# Substitutions in a nanobody directed at a DUF721 domain-containing protein

The nanobody was modelled on a helical surface of a bacterial DUF721 domain-containing protein, where hydrophobic side chains lie among glutamates and a lysine. Nothing was tested experimentally: all structures and effects on binding were computed.

Target sequence: MKLNQQLNLKEVLLAALKSKLNSSDYCALLLYEKWESICGKEISEKTKPKSLYKNVLTVSVENPVLIFELGFIKNEFITKINEFFSSEINGLHLDKTIKIKNIRFVNK

Starting nanobody: EVKLVESGGGLVQPGGSLRLSCAASGSISSLLAIGWYRQTPGKQRDLVADISLYDFIRYGDSVKGRFTISRDNTKNTVYLQMNSLKPEDTAVYYCYGRTRADVKYWGQGTQVTVSS

The predicted pose of the binder on its target:
């Protein structure tokens, strides 16, 4: 019973927040929720999406070496995030598709 | 200089499976990203899958869930496991690599044909 409630609460919360948030804030929430599935375990343990504003995603990163290295795959990151938005948002039927144009990696 | 050599292509029935291999002449760990693109005649090469720093993986939309990319750094090889193959997967598959200096390498290509 309690396990089933935990699984369903996440789905109910996301659905409720969809109706109350603008598309950008909802997309940021989806990124936070699905971050490991987007970027893999190693990156997700050391980073967090912080905000999405004017098509720029801010990602906090544990240390400066990782910031530098992630810069080399910034375009791959952008592509995968935008593919995630396209596939997830299609099931949500949003009027506008959010696409990021850039990522800002910052030290936390 | 890095050379990339594909193997494992061939003819397979719809619903079947193939495993492509790409062997590198240098250490694949020195490549920033390595993976697979495919091309049908008259079209641009499309991303199938790649794997980059920290095992960051991308899949093309049409292959997600059916194809799996992996690498073995000790064998200097990247693999593409292709399951549930469809006729639209018919293409020449190219191994592709990119260095930190944005130097790009392409293999010779291997034909995959999905037909009954």
């Amino acid at each position: 019973m309690k396990l089933n409630q935990q699984l369903n609460l996440k789905e109910v919360l996301l659905a409720a927040l969809k109706s109350k948030l603008n598309s950008s804030d909802y997309c940021a929430l989806l990124l936070y929720e699905k971050w490991e599935s987007i970027c893999g375990k190693e990156i997700s343990e050391k980073t967090k999406p912080k905000s999405l504003y004017k098509n720029v995603l801010t990602v906090s990163v544990e240390n400066p070496v990782l910031i530098f290295e992630l810069g080399f795959i910034k375009n791959e990151f952008i592509t995968k995030i935008n593919e995630f938005f396209s596939s997830e948002i299609n099931g949500l039927h949003l009027d506008k598709t959010i696409k990021i144009k850039n990522i800002r990696f910052v030290n936390k | 200089e890095v050379k990339l050599v594909e193997s494992g292509g061939g003819l397979v029935q719809p619903g079947g499976s193939l495993r492509l291999s790409c062997a590198a002449s240098g250490s694949i760990s020195s490549l920033l990203a390595i993976g697979w693109y495919r091309q049908t005649p008259g079209k641009q090469r499309d991303l199938v899958a790649d794997i980059s720093l920290y095992d960051f993986i991308r899949y093309g939309d049409s292959v997600k869930g059916r194809f799996t990319i992996s690498r073995d750094n000790t064998k200097n090889t990247v693999y593409l496991q292709m399951n549930s193959l469809k006729p639209e997967d018919t293409a020449v598959y190219y191994c592709y690599g990119r260095t930190r200096a944005d130097v790009k390498y392409w293999g010779q290509g291997t034909q995959v044909t999905v037909s009954s």

Residues are numbered sequentially along each chain, not by an antibody scheme. Initially, the nanobody's CDR2 lay across target I43, E69, I73, F77 and K80, while CDR1 and CDR3 met target F72. Each round modified the current lead and was compared with it.

## Round 1: L53F and I57P

The paired CDR2 substitutions L53F and I57P were predicted to hurt binding severely. L53 had rested against target E69 and I73, and the I57 backbone had hydrogen-bonded to target K80. The variant could not be placed reliably. A bulkier ring or proline's constrained backbone might have disturbed the loop.

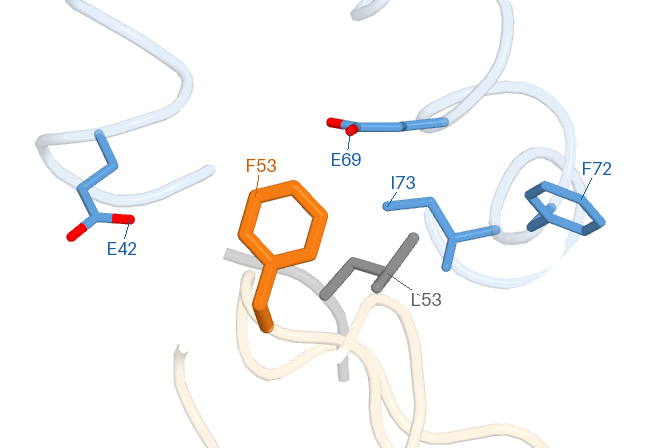
L53F near target E69, F72 and I73, with the old side chain gray, the new one orange and target residues blue. The close-ups each come from a single predicted structure, whose polar contacts are dashed; only those that persist from model to model count as bonds in the text.

## Round 2: R58I and R98L

With R58I in CDR2 and R98L in CDR3, modelled binding was much weaker, and no dependable complex emerged. R58 had touched target E76 and T79, while R98 had formed a salt bridge with E76 and a hydrogen bond to the F72 backbone. Aliphatic replacements probably left this acidic region without a countercharge.

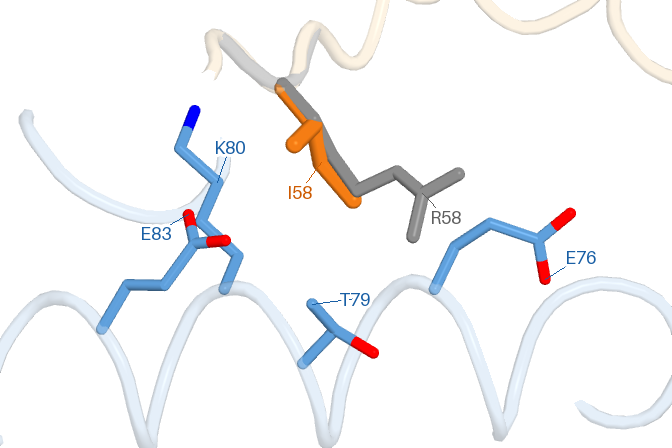
R58I, overlaid on the earlier design's pose, near target E76 and T79.

## Round 3: L32V and F56W

Introducing L32V in CDR1 and F56W in CDR2 improved the predicted grip. V32 retained leucine's contacts with target F72 and I73. W56 stayed among target C39, I43, I73, F77 and K80, exchanged E76 for L70, and hydrogen-bonded to the C39 backbone. Elsewhere, nanobody L53 lost E69 and I57 lost its bond to K80. Neither substitution could be credited alone, and both entered the current lead.

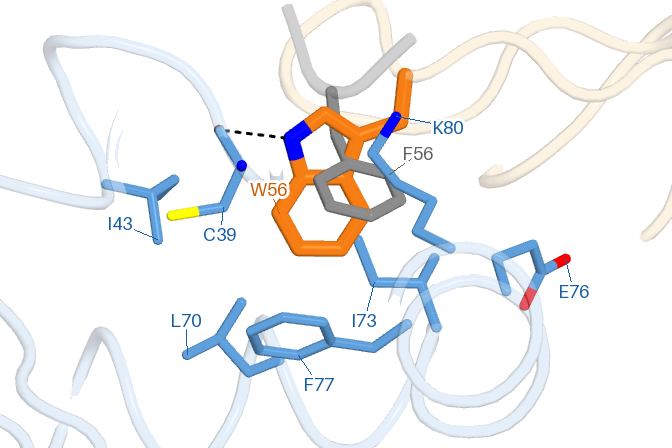
F56W among target C39, I43, L70, I73 and F77.

## Round 4: L53I and W56F

Upon L53I and the reversion W56F, the complex was predicted to form more readily. I53 touched target E69 as well as I73. F56 gave up tryptophan's hydrogen bond but recovered its original contacts, the I57 bond to K80 returned, and nanobody S52 reached I73. The combination may have seated CDR2 better. The current lead now carried L32V and L53I.

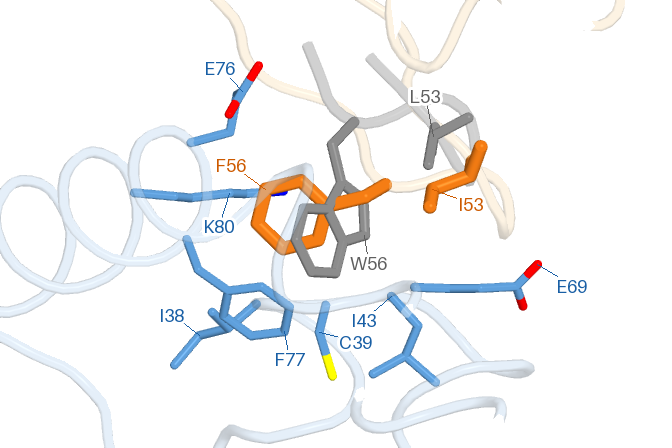
W56F and L53I with target C39, I43, E69, F77 and K80.

## Round 5: F56L and R100L

The variant bearing F56L and the CDR3 substitution R100L showed a large loss of predicted affinity. F56 had occupied the hydrophobic patch around target I43 and F77, and R100 had lain against F72. No credible binding mode remained. Leucine may have underfilled the patch, although R100L could equally have been responsible.

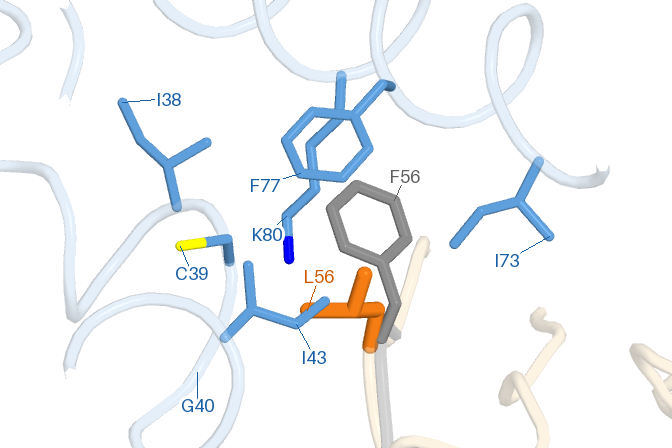
F56L, overlaid on the earlier design's pose, near target C39, I43 and F77.

## Round 6: I57L and R100I

After I57L and R100I, the modelled interface was far less stable, and its geometry was uncertain. Because I57 had bonded to target K80 through its backbone, leucine could in principle have preserved that interaction. R100I removed the arginine beside target F72, but the pairing obscured each contribution.

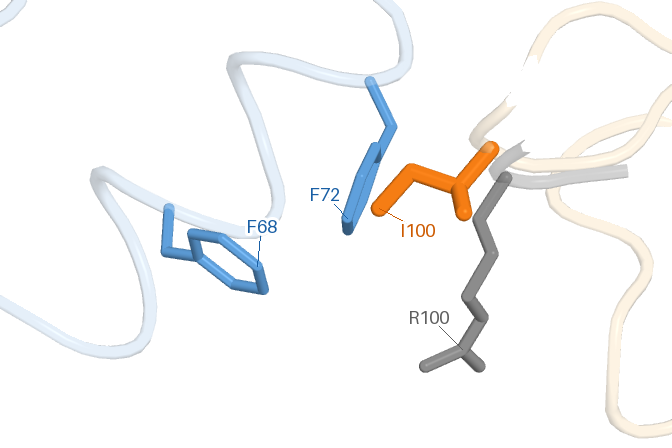
R100I, overlaid on the earlier design's pose, beside target F68 and F72.

## Round 7: R100I

R100I alone was predicted to impair binding greatly, again leaving no reliable placement. It was therefore sufficient to explain the preceding result. Arginine's long, positively charged side chain can lie along an aromatic ring such as target F72, which a short, branched hydrocarbon presumably could not reproduce.

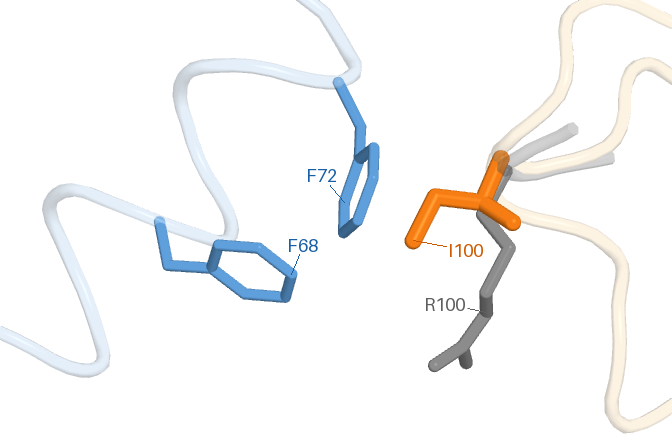
R100I by itself, superimposed on the earlier design's pose, with target F68 and F72.

## Round 8: Y54F

In the CDR2 variant Y54F, computed binding was far weaker than in the current lead. F54 kept tyrosine's contacts with target E42, I43, L66 and E69 and added L70, but lost the hydrogen bond to E69. Since only a hydroxyl was removed, that bond appeared to matter more than the extra hydrophobic contact.

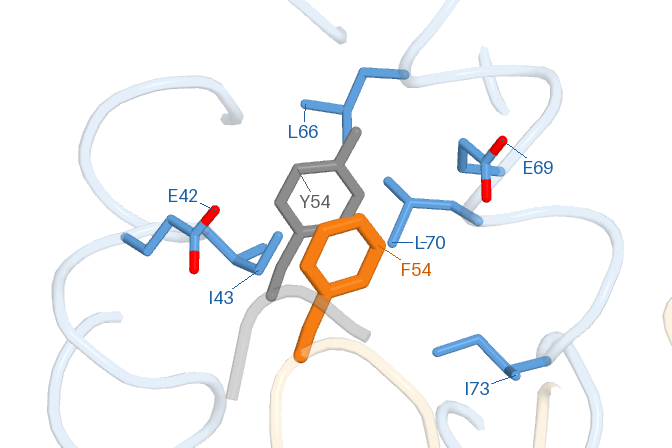
Y54F among target E42, I43, L66, E69 and L70.

## Round 9: D50Y and Y54L

Grafting the CDR2 substitutions D50Y and Y54L onto the current lead sharply loosened its predicted grip, and the complex could not be modelled with confidence. D50Y removed a negative charge near target E76, but Y54L discarded both the ring and the hydroxyl that had engaged E69. Any electrostatic relief may have been masked.

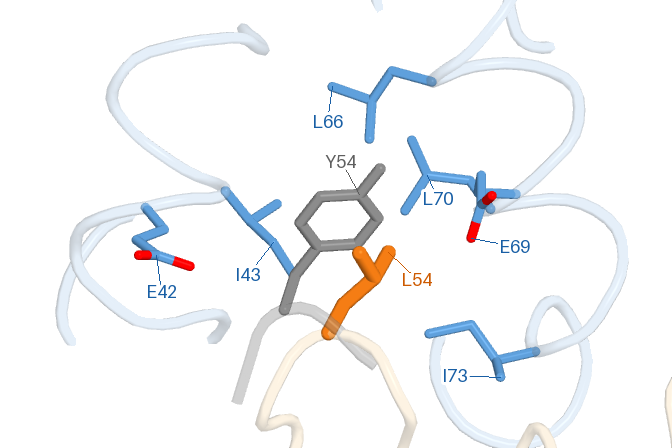
Y54L near target E42, I43, L66 and E69.

## Round 10: I53F and Y54K

With I53F and Y54K, the complex was expected to form less readily. F53 added target L66 and L70 to its contacts, while nanobody V32 lost I73. K54 retained E42 and I43 but lost L66 and E69, forming a salt bridge with E42 instead. That charge pair may explain why the decline was milder than with Y54F, although I53F confounded the comparison.

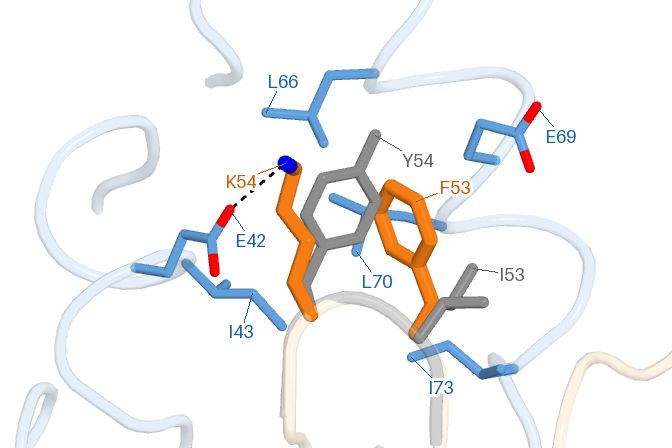
Y54K and I53F with target E42, I43, L66, E69 and L70.

## Round 11: S52M

The CDR2 substitution S52M gave a gain in predicted affinity. Serine had touched only target I73, whereas methionine also reached E76, and nanobody D50 no longer lay close to that glutamate. The flexible side chain plausibly improved packing and eased the repulsion. M52 joined V32 and I53 in the current lead.

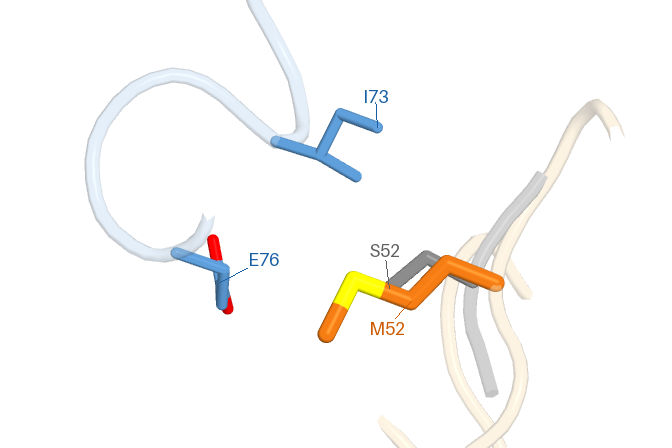
S52M beside target I73 and E76.

## Round 12: Y54I and R98S

After Y54I and R98S, the predicted interface was much less stable, with no trustworthy arrangement of the chains. Isoleucine could not supply tyrosine's hydrogen bond to target E69, nor serine the salt bridge to E76. Either loss might have sufficed.

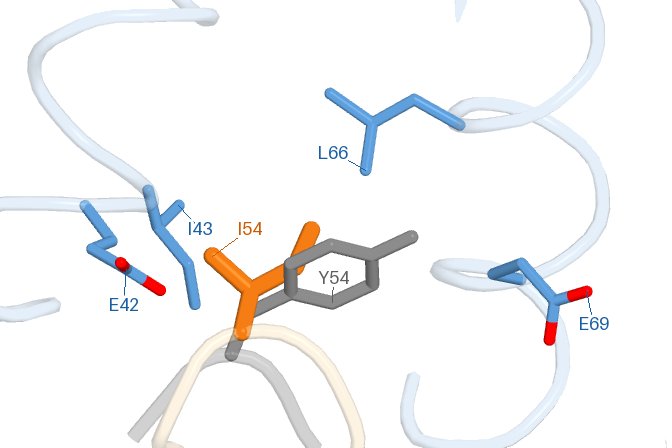
Y54I near target E42, I43, L66 and E69.

## Round 13: F56K and R58K

F56K with R58K was predicted to damage binding heavily, and the variant found no well-defined position. R58K conserved the charge next to target E76. F56K was the likelier cause, since it put a positive charge in a hydrophobic patch bordered by target K80, but it was not isolated.

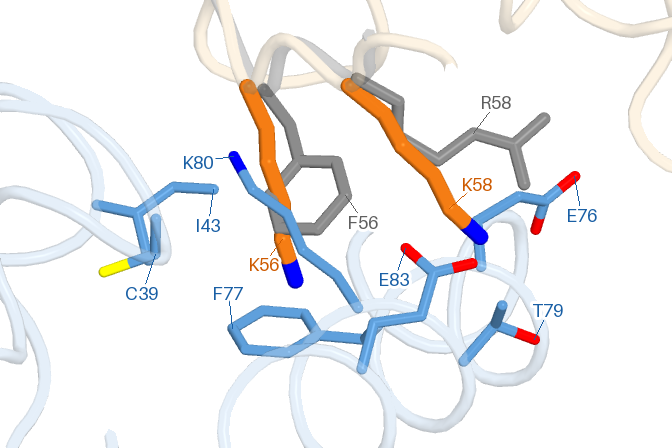
F56K and R58K, overlaid on the earlier design's pose, near target I43, E76, F77 and K80.

## Round 14: Y54F and R58Y

With Y54F and R58Y, modelled binding was far weaker. F54 again gained target L70 and lost the hydrogen bond to E69. Y58 left target E76 for T79 and E83, hydrogen-bonding to the latter, and nanobody D50 again lay near E76. The new bond evidently did not offset these changes.

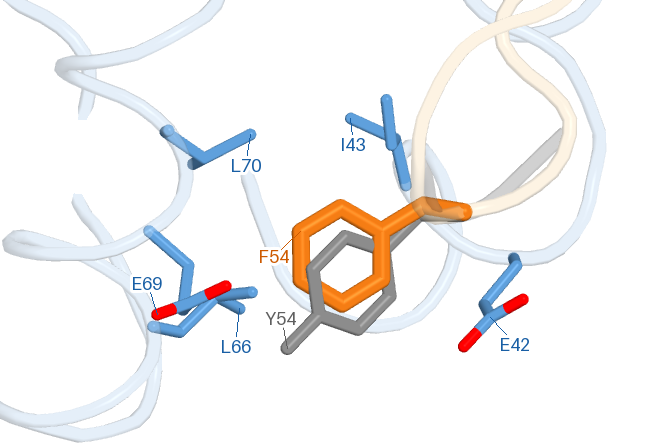
Y54F with target E42, L66, E69 and L70.

## Round 15: M52Y

Introducing M52Y loosened the predicted grip. Tyrosine touched target I73 and E76 just as methionine had, so the contacts did not explain the decline. A rigid ring may simply have fitted less well.

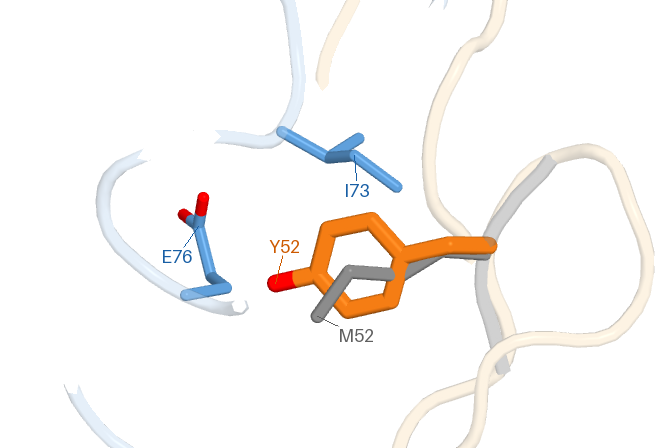
M52Y beside target I73 and E76.

## Round 16: I28V and I53F

Upon I28V in CDR1 and I53F, the complex was predicted to form less readily. Neither residue at position 28 touched the target consistently. F53 kept target E69 but exchanged I73 for F72, making it the likelier cause, although an indirect effect of V28 remained possible.

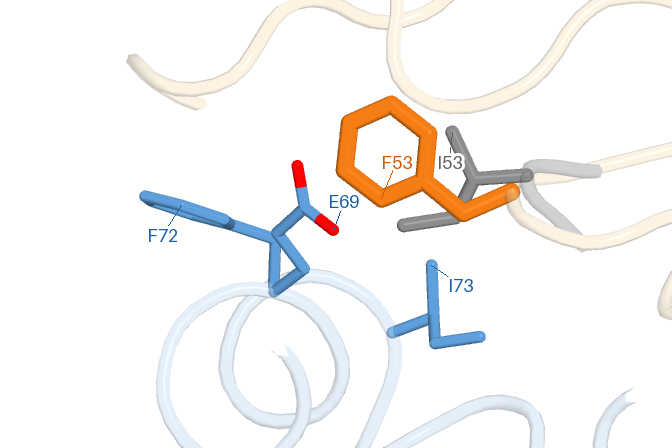
I53F near target E69, F72 and I73.

## The resulting design

The best design, from round 11, carried L32V, S52M and L53I. Its interface was confidently modelled, and its predicted binding was far better than that of the starting nanobody.

Final nanobody: EVKLVESGGGLVQPGGSLRLSCAASGSISSLVAIGWYRQTPGKQRDLVADIMIYDFIRYGDSVKGRFTISRDNTKNTVYLQMNSLKPEDTAVYYCYGRTRADVKYWGQGTQVTVSS

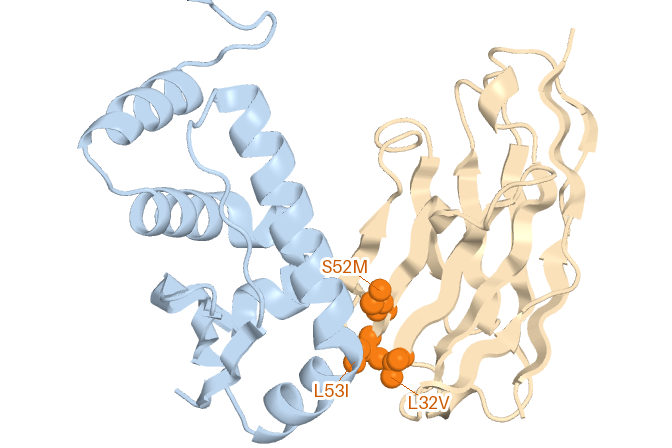
The whole final complex, with the target pale blue, the nanobody pale orange and side chains that differ from the start as orange spheres.

## What the target wants from a binder

The predictions favored an aromatic residue at nanobody position 56, against target C39, I43, I73 and F77, with phenylalanine in the best design. Beside it, they favored Y54, whose ring met I43 and L66 while its hydroxyl bonded to E69. Aliphatic side chains completed the packing: M52 and I53 against I73, and V32 against F72. The backbone at position 57 bonded to K80.

Arginines suited the remaining surface. R100 lay against target F72, R98 engaged E76 and the F72 backbone, and R58 touched E76, although only R100 was varied alone.

The predictions argued most directly against removing the Y54 hydroxyl, placing isoleucine at 100 or placing tyrosine at 52. On the evidence of paired substitutions only, they also disfavored phenylalanine at 53, leucine or lysine at 56, proline at 57 and replacement of R58 or R98.